# A Nanobody on the Surface of Ribonuclease VapC

The surface of ribonuclease VapC considered here combined helices, short strands and their connecting loops, with aromatic and aliphatic side chains lying among acidic ones. The binder was a 120-residue nanobody. All structures and outcomes were predicted by computation, and none was tested experimentally.

Target sequence: MLVFDTTFLLDYLDGVDATADYLAANEAKPFHAVSLSLFEVYRGAAQAGGSDQLETAADGLAWLDALPLTEPAAREAALIEASLLDDGACVNLGDTLIAGVCRHHDARIVTRDDHFDRVPGLDVETY

Starting binder: EVQLLESGGGEVQPGGSLRLSCAASGFTIGRYYLSWYRQAPGKQREWVSVIIPPGTTSYAESVKGRFTISRDNAKNTLYLQMSSLRAEDTAVYYCAKRNRISDDDELHYWGQGTLVTVKP

Predicted complex (target, then binder):
């Protein structure tokens, strides 16, 4: 299971070749995004150009299956946050919740960001 | 019902060119990943090229610089322009639509294929 984060989705919508290459190399695997990552993309689009720009972004991401923040995923996110605080590490709330969803599903998160590398038990891949 | 119908295959000499077409119906091609795959005799089906909804393209290393994928949204048709053809390009070429698993049990919907033969 592959989960693309906000950084991947923004690069994809901007036409960055590395994202197209990654998707082509992994064509046999299901593609997902956490709803929180979708919110971050849509929020930026709505602020830039209202509902028209939001619809353009949503159309460009129609190929994704969205993963919700469920109660079990929220419990995973709380465990992640507690572990990071014990280690003296800081990860913002959004990244912690996304990591919780990914770890709950035993998913690989695909990201340009190195913030997820410090999350224990999370499979992280850069592109 | 989704349908993909490939055409444009045939025999060609080394160094020649062909243009493959894939007529799509039952969905709007501009919203989906559309790919070309090929299968040589006795080999596994391999990915050749993809076009993704913004219009960004990617190619297998073996065809970079020789093949060009494109689409015509008004005709609901995908194309593969092949040039500098080689004997190893001989295969059945398939057009594929990538599905979401929430919409379908299969990740891909496949066309019937069109044969390309590059004479030795």
């Amino acid at each position: 299971m592959l989960v693309f984060d906000t950084t991947f989705l923004l690069d994809y919508l901007d036409g960055v070749d590395a994202t197209a290459d990654y998707l082509a190399a992994n064509e046999a695997k299901p593609f997902h995004a956490v709803s929180l990552s979708l919110f971050e993309v849509y929020r930026g689009a709505a602020q830039a150009g209202g509902s028209d720009q939001l619809e353009t972004a949503a159309d460009g991401l129609a190929w994704l299956d969205a993963l919700p923040l469920t109660e079990p995923a929220a419990r995973e996110a709380a465990l992640i946050e507690a572990s990071l605080l014990d280690d003296g590490a800081c990860v913002n709330l959004g990244d912690t919740l996304i990591a919780g969803v990914c770890r709950h599903h035993d998913a690989r998160i695909v990201t340009r960001d190195d913030h997820f590398d410090r999350v224990p038990g999370l499979d992280v891949e850069t592109y | 019902e989704v349908q993909l119908l490939e055409s444009g295959g045939g025999e060609v000499q080394p160094g020649g060119s062909l243009r493959l077409s894939c007529a799509a119906s039952g969905f709007t091609i501009g919203r989906y990943y559309l790919s070309w795959y090929r299968q040589a005799p006795g080999k596994q089906r391999e990915w050749v090229s993809v076009i993704i909804p913004p219009g960004t393209t990617s190619y297998a290393e073996s065809v970079k610089g020789r093949f060009t994928i494109s689409r015509d949204n008004a005709k609901n048709t995908l194309y593969l322009q092949m040039s500098s053809l080689r004997a190893e390009d001989t295969a059945v070429y398939y057009c594929a639509k990538r599905n979401r698993i929430s919409d379908d049990d299969e990740l891909h919907y496949w066309g019937q294929g069109t044969l390309v033969t590059v004479k030795p």

Residues were numbered sequentially along each chain rather than by an antibody scheme. Every substitution was made in the binder, and each candidate was built from and compared with the incumbent, the best design so far. The starting binder could not be placed reliably on the target, so its contacts were unknown.

## 1. p.Arg100Lys

The first candidate exchanged arginine for lysine in CDR3. Upon this substitution, the complex was predicted to form about as readily. Conserved charge may have explained the tolerance, but the binding geometry remained uncertain, and the change was not kept.

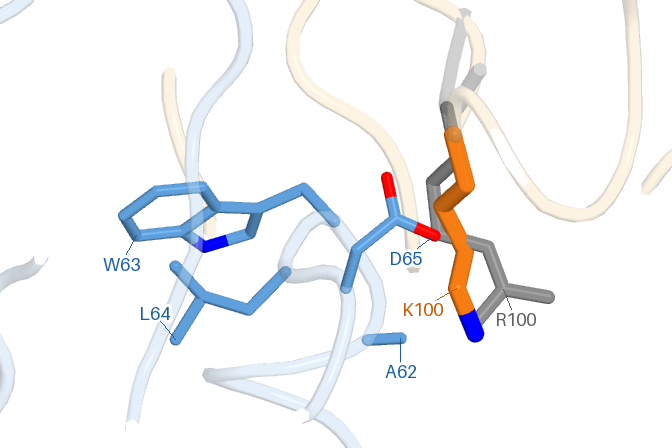
The binder's p.Arg100Lys is shown with the old side chain gray, the new one orange and target Ala62, Trp63, Leu64 and Asp65 blue. Only one of the repeated predictions is pictured each time, with dashes for its possible hydrogen bonds; the discussion ignores those that don't recur across predictions.

## 2. p.Arg31Trp, p.Pro54Ile and p.Arg98His

Aromatic rings replaced arginines in CDR1 and CDR3, and isoleucine replaced a CDR2 proline. This variant lost predicted affinity and was set aside. Without a dependable model of the complex, the loss could not be traced to any one change.

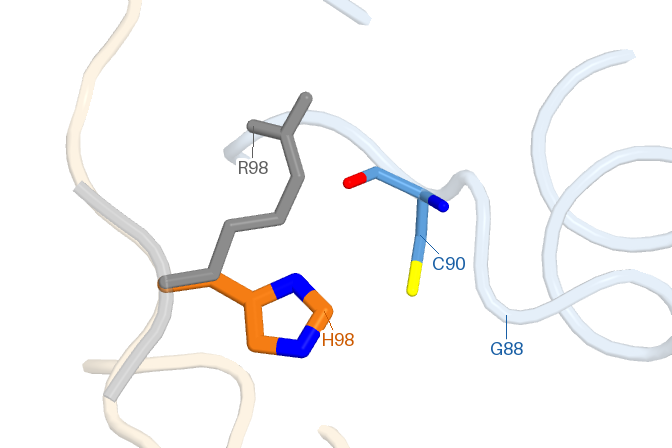
With the old binder overlaid on the new pose, p.Arg98His appears with target Gly88 and Cys90.

## 3. p.Thr56Leu and p.Ser102Arg

Two small hydroxyl-bearing residues gave way to leucine in CDR2 and arginine in CDR3. The verdict on computed binding was that it worsened. No trustworthy contacts explained why, and the incumbent stayed.

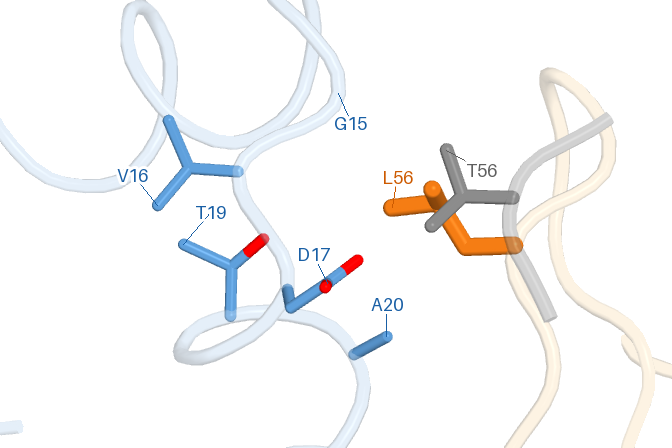
The p.Thr56Leu substitution is drawn with target Gly15, Val16, Asp17, Thr19 and Ala20.

## 4. p.Arg98Gln

Glutamine shortened this CDR3 side chain and removed its charge. With this substitution, predicted binding suffered. The candidate was dropped; although its placement was unresolved, the result suggested that arginine's reach or charge mattered.

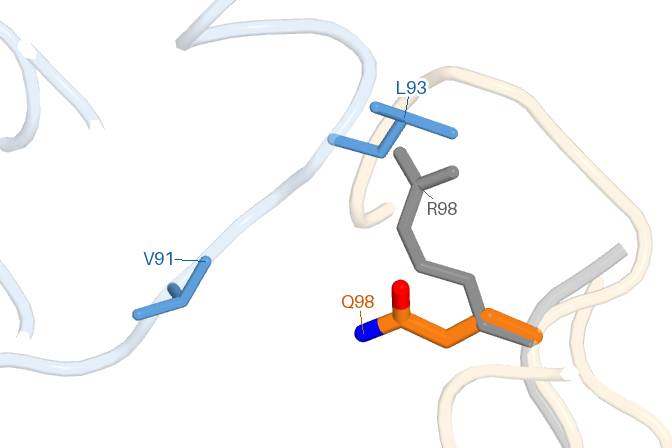
An overlay of the old binder on the new pose shows p.Arg98Gln and target Val91 and Leu93.

## 5. p.Ser35His and p.Arg100Trp

Histidine entered CDR1, and tryptophan replaced a charged CDR3 residue. So edited, the binder was expected to hold the target less strongly. The structural cause was unclear, and neither substitution was retained.

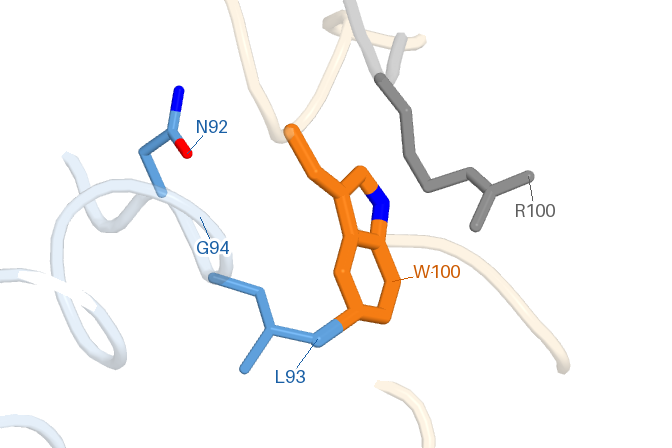
Target Asn92, Leu93 and Gly94 accompany p.Arg100Trp, with the old binder superposed on the new pose.

## 6. p.Arg31Phe, p.Ser35Lys and p.Ile52Tyr

CDR1 received phenylalanine and lysine, while CDR2 received tyrosine. As far as modelled binding went, the combination was detrimental. It gave no settled interface to interpret and was discarded.

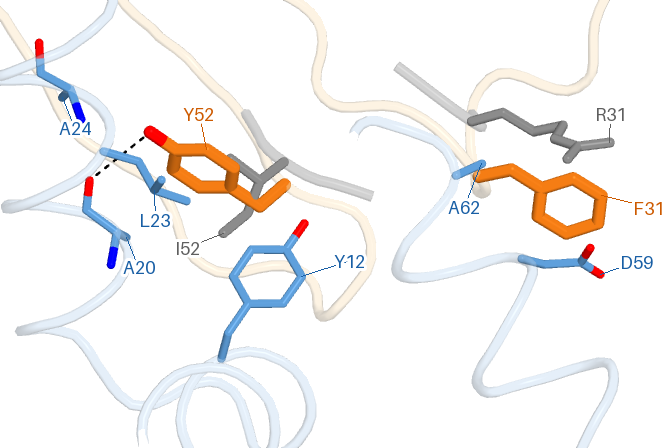
Both p.Ile52Tyr and p.Arg31Phe appear with target Tyr12, Ala20, Leu23, Ala24, Asp59 and Ala62.

## 7. p.Ile52Phe and p.Arg98Gly

This candidate placed a phenyl ring in CDR2 and removed a CDR3 side chain altogether. Upon these substitutions, the complex was predicted to form less readily, and the incumbent stood. Contacts were undefined, but candidate 4 made the loss of Arg98 a plausible contributor.

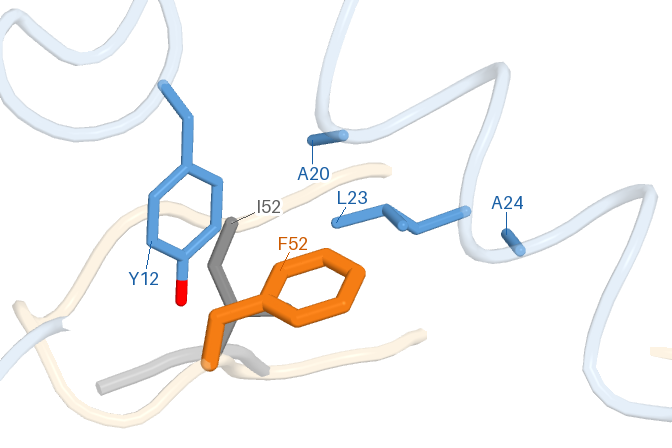
The p.Ile52Phe substitution is shown with target Tyr12, Ala20, Leu23 and Ala24.

## 8. p.Tyr33Leu and p.Leu107Lys

A CDR1 aromatic became aliphatic, and a hydrophobic CDR3 position became charged. The variant lost computed affinity and was not carried forward. Its orientation was too uncertain to suggest a reason.

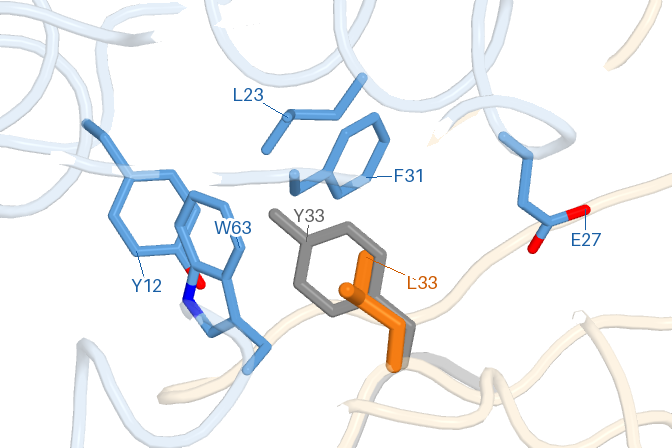
Target Tyr12, Leu23, Glu27, Phe31 and Trp63 are drawn with p.Tyr33Leu.

## 9. p.Tyr33Phe, p.Arg98Glu and p.Ser102Asn

CDR1 lost a hydroxyl, while CDR3 underwent a charge reversal and gained an amide. The predicted verdict was weaker binding, leaving the incumbent in place. This fitted a preference for Arg98, although the changes were not separated and their contacts were unknown.

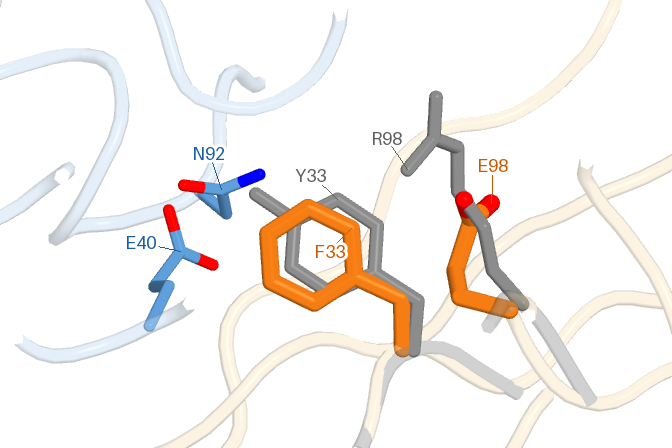
With the old binder laid over the new pose, p.Tyr33Phe and p.Arg98Glu appear with target Glu40 and Asn92.

## 10. p.Arg98Ile

A branched hydrocarbon replaced the CDR3 arginine. Here modelled binding suffered, and the candidate, still without a reliable placement, was rejected. Neither a neutral polar residue nor a hydrophobic one had made up for arginine.

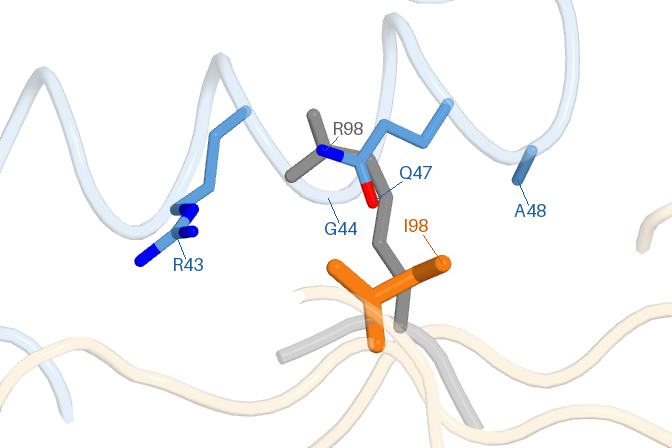
The old binder is superposed on the new pose to show p.Arg98Ile with target Arg43, Gly44, Gln47 and Ala48.

## 11. p.Ile52Leu, p.Ser58Arg and p.Ser102Gly

CDR2 received leucine and arginine, and a CDR3 serine became glycine. Edited this way, the nanobody was expected to bind less strongly. No structural explanation emerged, and the starting design remained the incumbent.

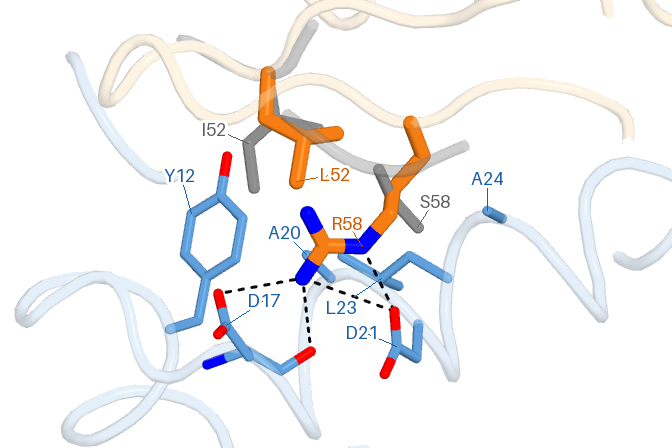
Both p.Ser58Arg and p.Ile52Leu are shown with target Tyr12, Asp17, Ala20, Asp21, Leu23 and Ala24.

## 12. p.Ile52Phe and p.Pro54Ile

Two CDR2 residues with no established contacts became phenylalanine and isoleucine. As far as predicted binding went, the pair was highly beneficial, and the candidate became the incumbent.

The binder now adopted a well-defined position. Its Phe52 lay against target Tyr12, Ala20 and Leu23, and its Ile54 against target Tyr12 and Leu13. Together they probably buried a continuous hydrophobic patch on the helices, although neither could be credited alone. Each had appeared in a rejected candidate, but without the other and with Arg98 replaced.

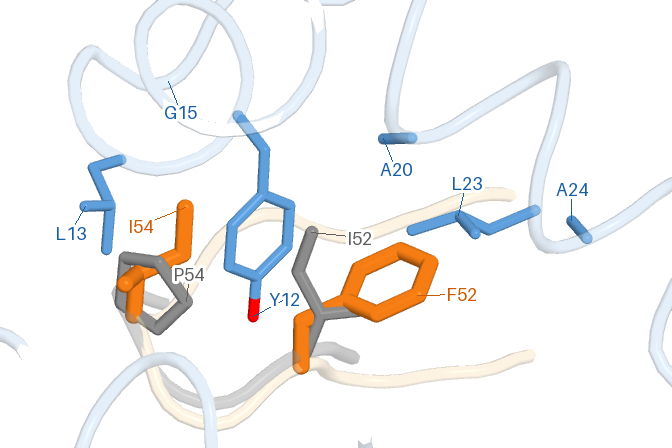
The p.Ile52Phe and p.Pro54Ile substitutions appear with target Tyr12, Leu13, Gly15, Ala20, Leu23 and Ala24.

## 13. p.Ile54Thr and p.Ile101Pro

Binder Ile54 had covered target Tyr12 and Leu13, while Ile101 in CDR3 had touched target Pro30 and made a backbone hydrogen bond to Asp65. Upon their replacement, the complex was predicted to form far less readily, and the incumbent was kept.

The defined binding geometry disappeared. The smaller, more polar threonine may have covered the hydrophobic patch poorly, though proline's share could not be separated.

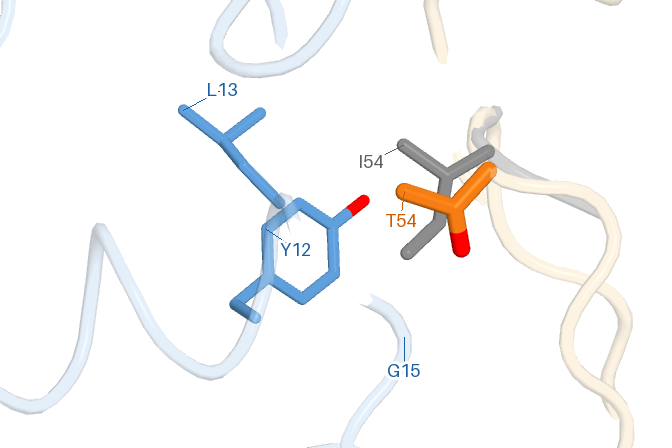
The p.Ile54Thr substitution is drawn with target Tyr12, Leu13 and Gly15.

## 14. p.Tyr33Leu and p.Ile54Lys

In CDR1, Tyr33 had rested against target Leu23, Phe31 and Trp63, while binder Ile54 had met target Tyr12 and Leu13. The variant lost predicted affinity and was set aside.

Of tyrosine's partners, Leu33 kept only Trp63. Lys54 still reached both target residues and added a hydrogen bond to the Leu13 backbone. That bond apparently did not offset reduced packing at position 33, the cost of placing charge on a nonpolar surface, or both.

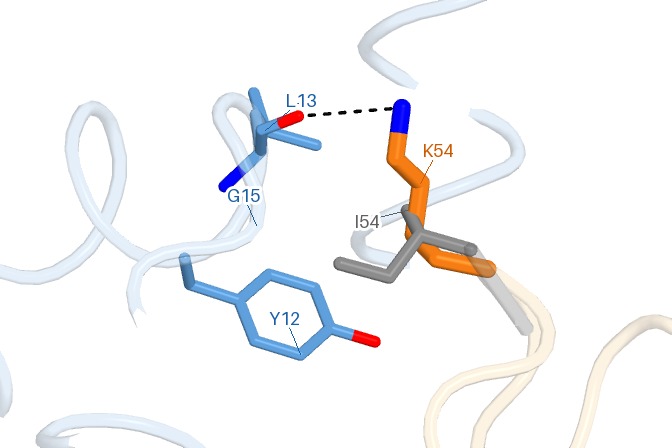
Target Tyr12, Leu13 and Gly15 are shown with p.Ile54Lys.

## 15. p.Tyr33Ile, p.Ile101Pro and p.Ser102Arg

Binder Tyr33 had contacted target Leu23, Phe31 and Trp63. In CDR3, Ile101 had touched target Pro30, and both Ile101 and Ser102 had hydrogen-bonded to target Asp65. The verdict on computed binding was a large improvement, making this candidate the incumbent.

Ile33 retained target Phe31 and Trp63, Pro101 sat against Pro30 and Asp65, and Arg102 merely grazed Asp65. Elsewhere, binder Arg31 gained contact with target Ala62, while binder Arg100 lost its packing against Leu64 and Asp65. With hydrogen bonds lost, the contacts did not readily explain the gain. Proline may have stiffened CDR3 in a suitable shape, or isoleucine may have fitted the aromatic surface better. The result also pointed toward Thr54 as the likelier liability in candidate 13.

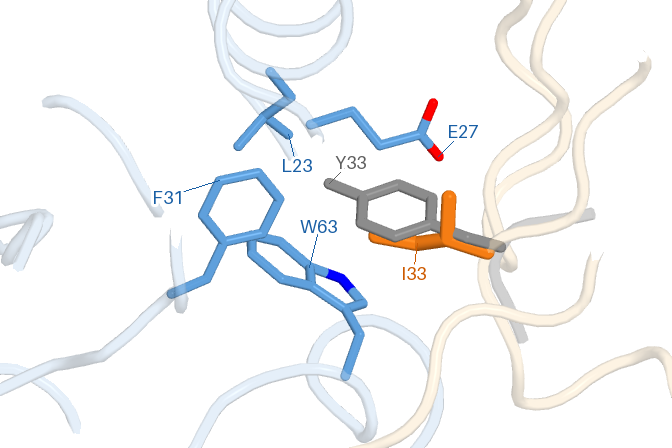
The p.Tyr33Ile substitution appears with target Leu23, Glu27, Phe31 and Trp63.

## 16. p.Arg102Ser

Serine returned to the CDR3 position where arginine had only brushed target Asp65. With this reversion, predicted binding improved, and the candidate became the incumbent.

Ser102 again hydrogen-bonded to Asp65 through both backbone and side chain. Binder Arg100 regained packing against that aspartate as Pro101 lost it. A short, well-placed hydroxyl apparently served the carboxylate better than a long, poorly engaged cation. The preceding gain therefore probably came from Ile33, Pro101 or both.

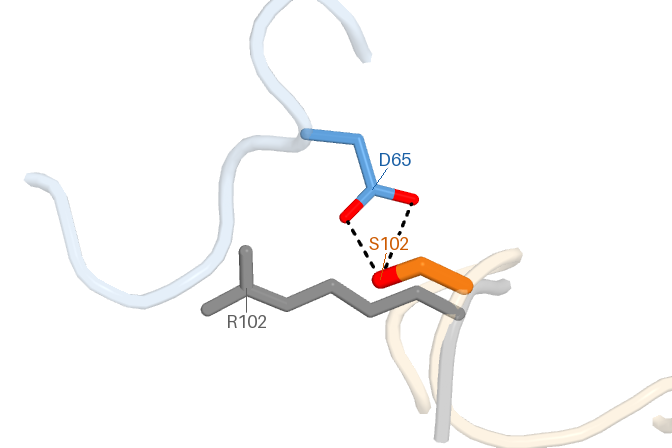
The p.Arg102Ser substitution is shown with target Asp65.

## 17. p.Ile33Phe and p.Arg98Thr

Binder Ile33 had lain against target Phe31 and Trp63. Binder Arg98 had also touched Phe31 and hydrogen-bonded to the backbone of target Glu27 and Lys29. With both replaced, the nanobody was expected to bind far less strongly, and the incumbent stood.

The candidate could no longer be positioned reliably. Threonine was probably too short to reach those backbone groups, in keeping with the other losses at position 98, though the bulkier Phe33 may have contributed.

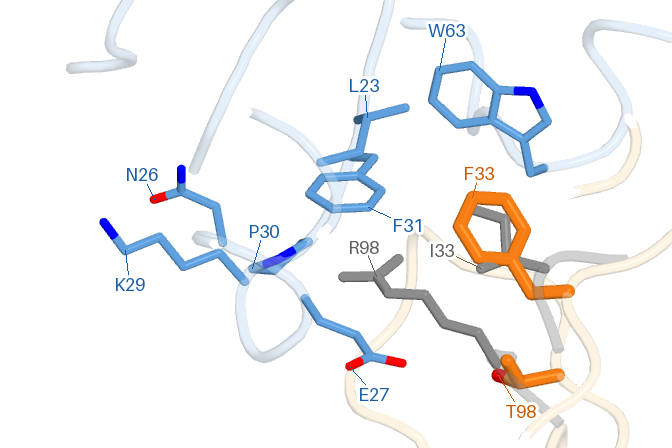
Both p.Ile33Phe and p.Arg98Thr are drawn with target residues including Glu27, Lys29, Phe31 and Trp63.

## What the target favored

Candidate 16 was the best overall, with a confidently modelled interface and far better predicted binding than the start. It carried p.Tyr33Ile, p.Ile52Phe, p.Pro54Ile and p.Ile101Pro.

Final binder: EVQLLESGGGEVQPGGSLRLSCAASGFTIGRYILSWYRQAPGKQREWVSVIFPIGTTSYAESVKGRFTISRDNAKNTLYLQMSSLRAEDTAVYYCAKRNRPSDDDELHYWGQGTLVTVKP

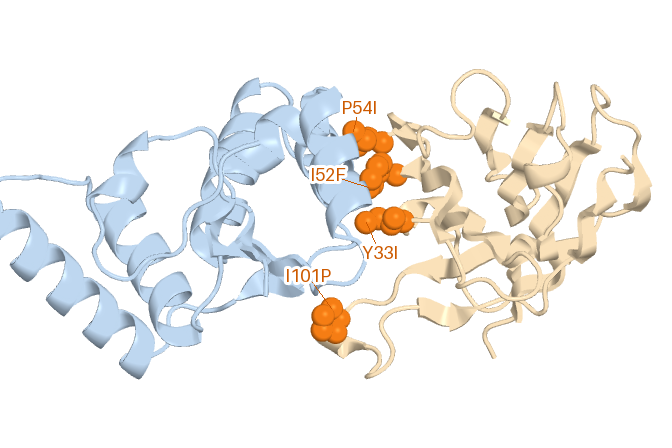
The final complex shows the target in pale blue, the binder in pale orange and side chains differing from the start as orange spheres.

The predictions favored nonpolar binder side chains over the target's hydrophobic surface: an aromatic ring at 52 against Tyr12, Ala20 and Leu23, isoleucine at 54 against Tyr12 and Leu13, isoleucine at 33 against Phe31 and Trp63, and proline at 101 against Pro30. These were supported as combinations rather than individually.

They also favored a long hydrogen-bond donor, Arg98, for the target's loop backbone and a short one, Ser102, for its Asp65. Further polar contacts completed the model: binder Arg31 and Arg100 formed salt bridges with target Asp59 and Asp65, respectively, binder Ser58 bonded to target Asp21, and binder Tyr37 and His108 bonded to target Glu27.

The predictions argued against replacing binder Arg98 or putting arginine at 102. Less certainly, because other substitutions accompanied them, they disfavored polar or charged residues at 54 and leucine or phenylalanine at 33.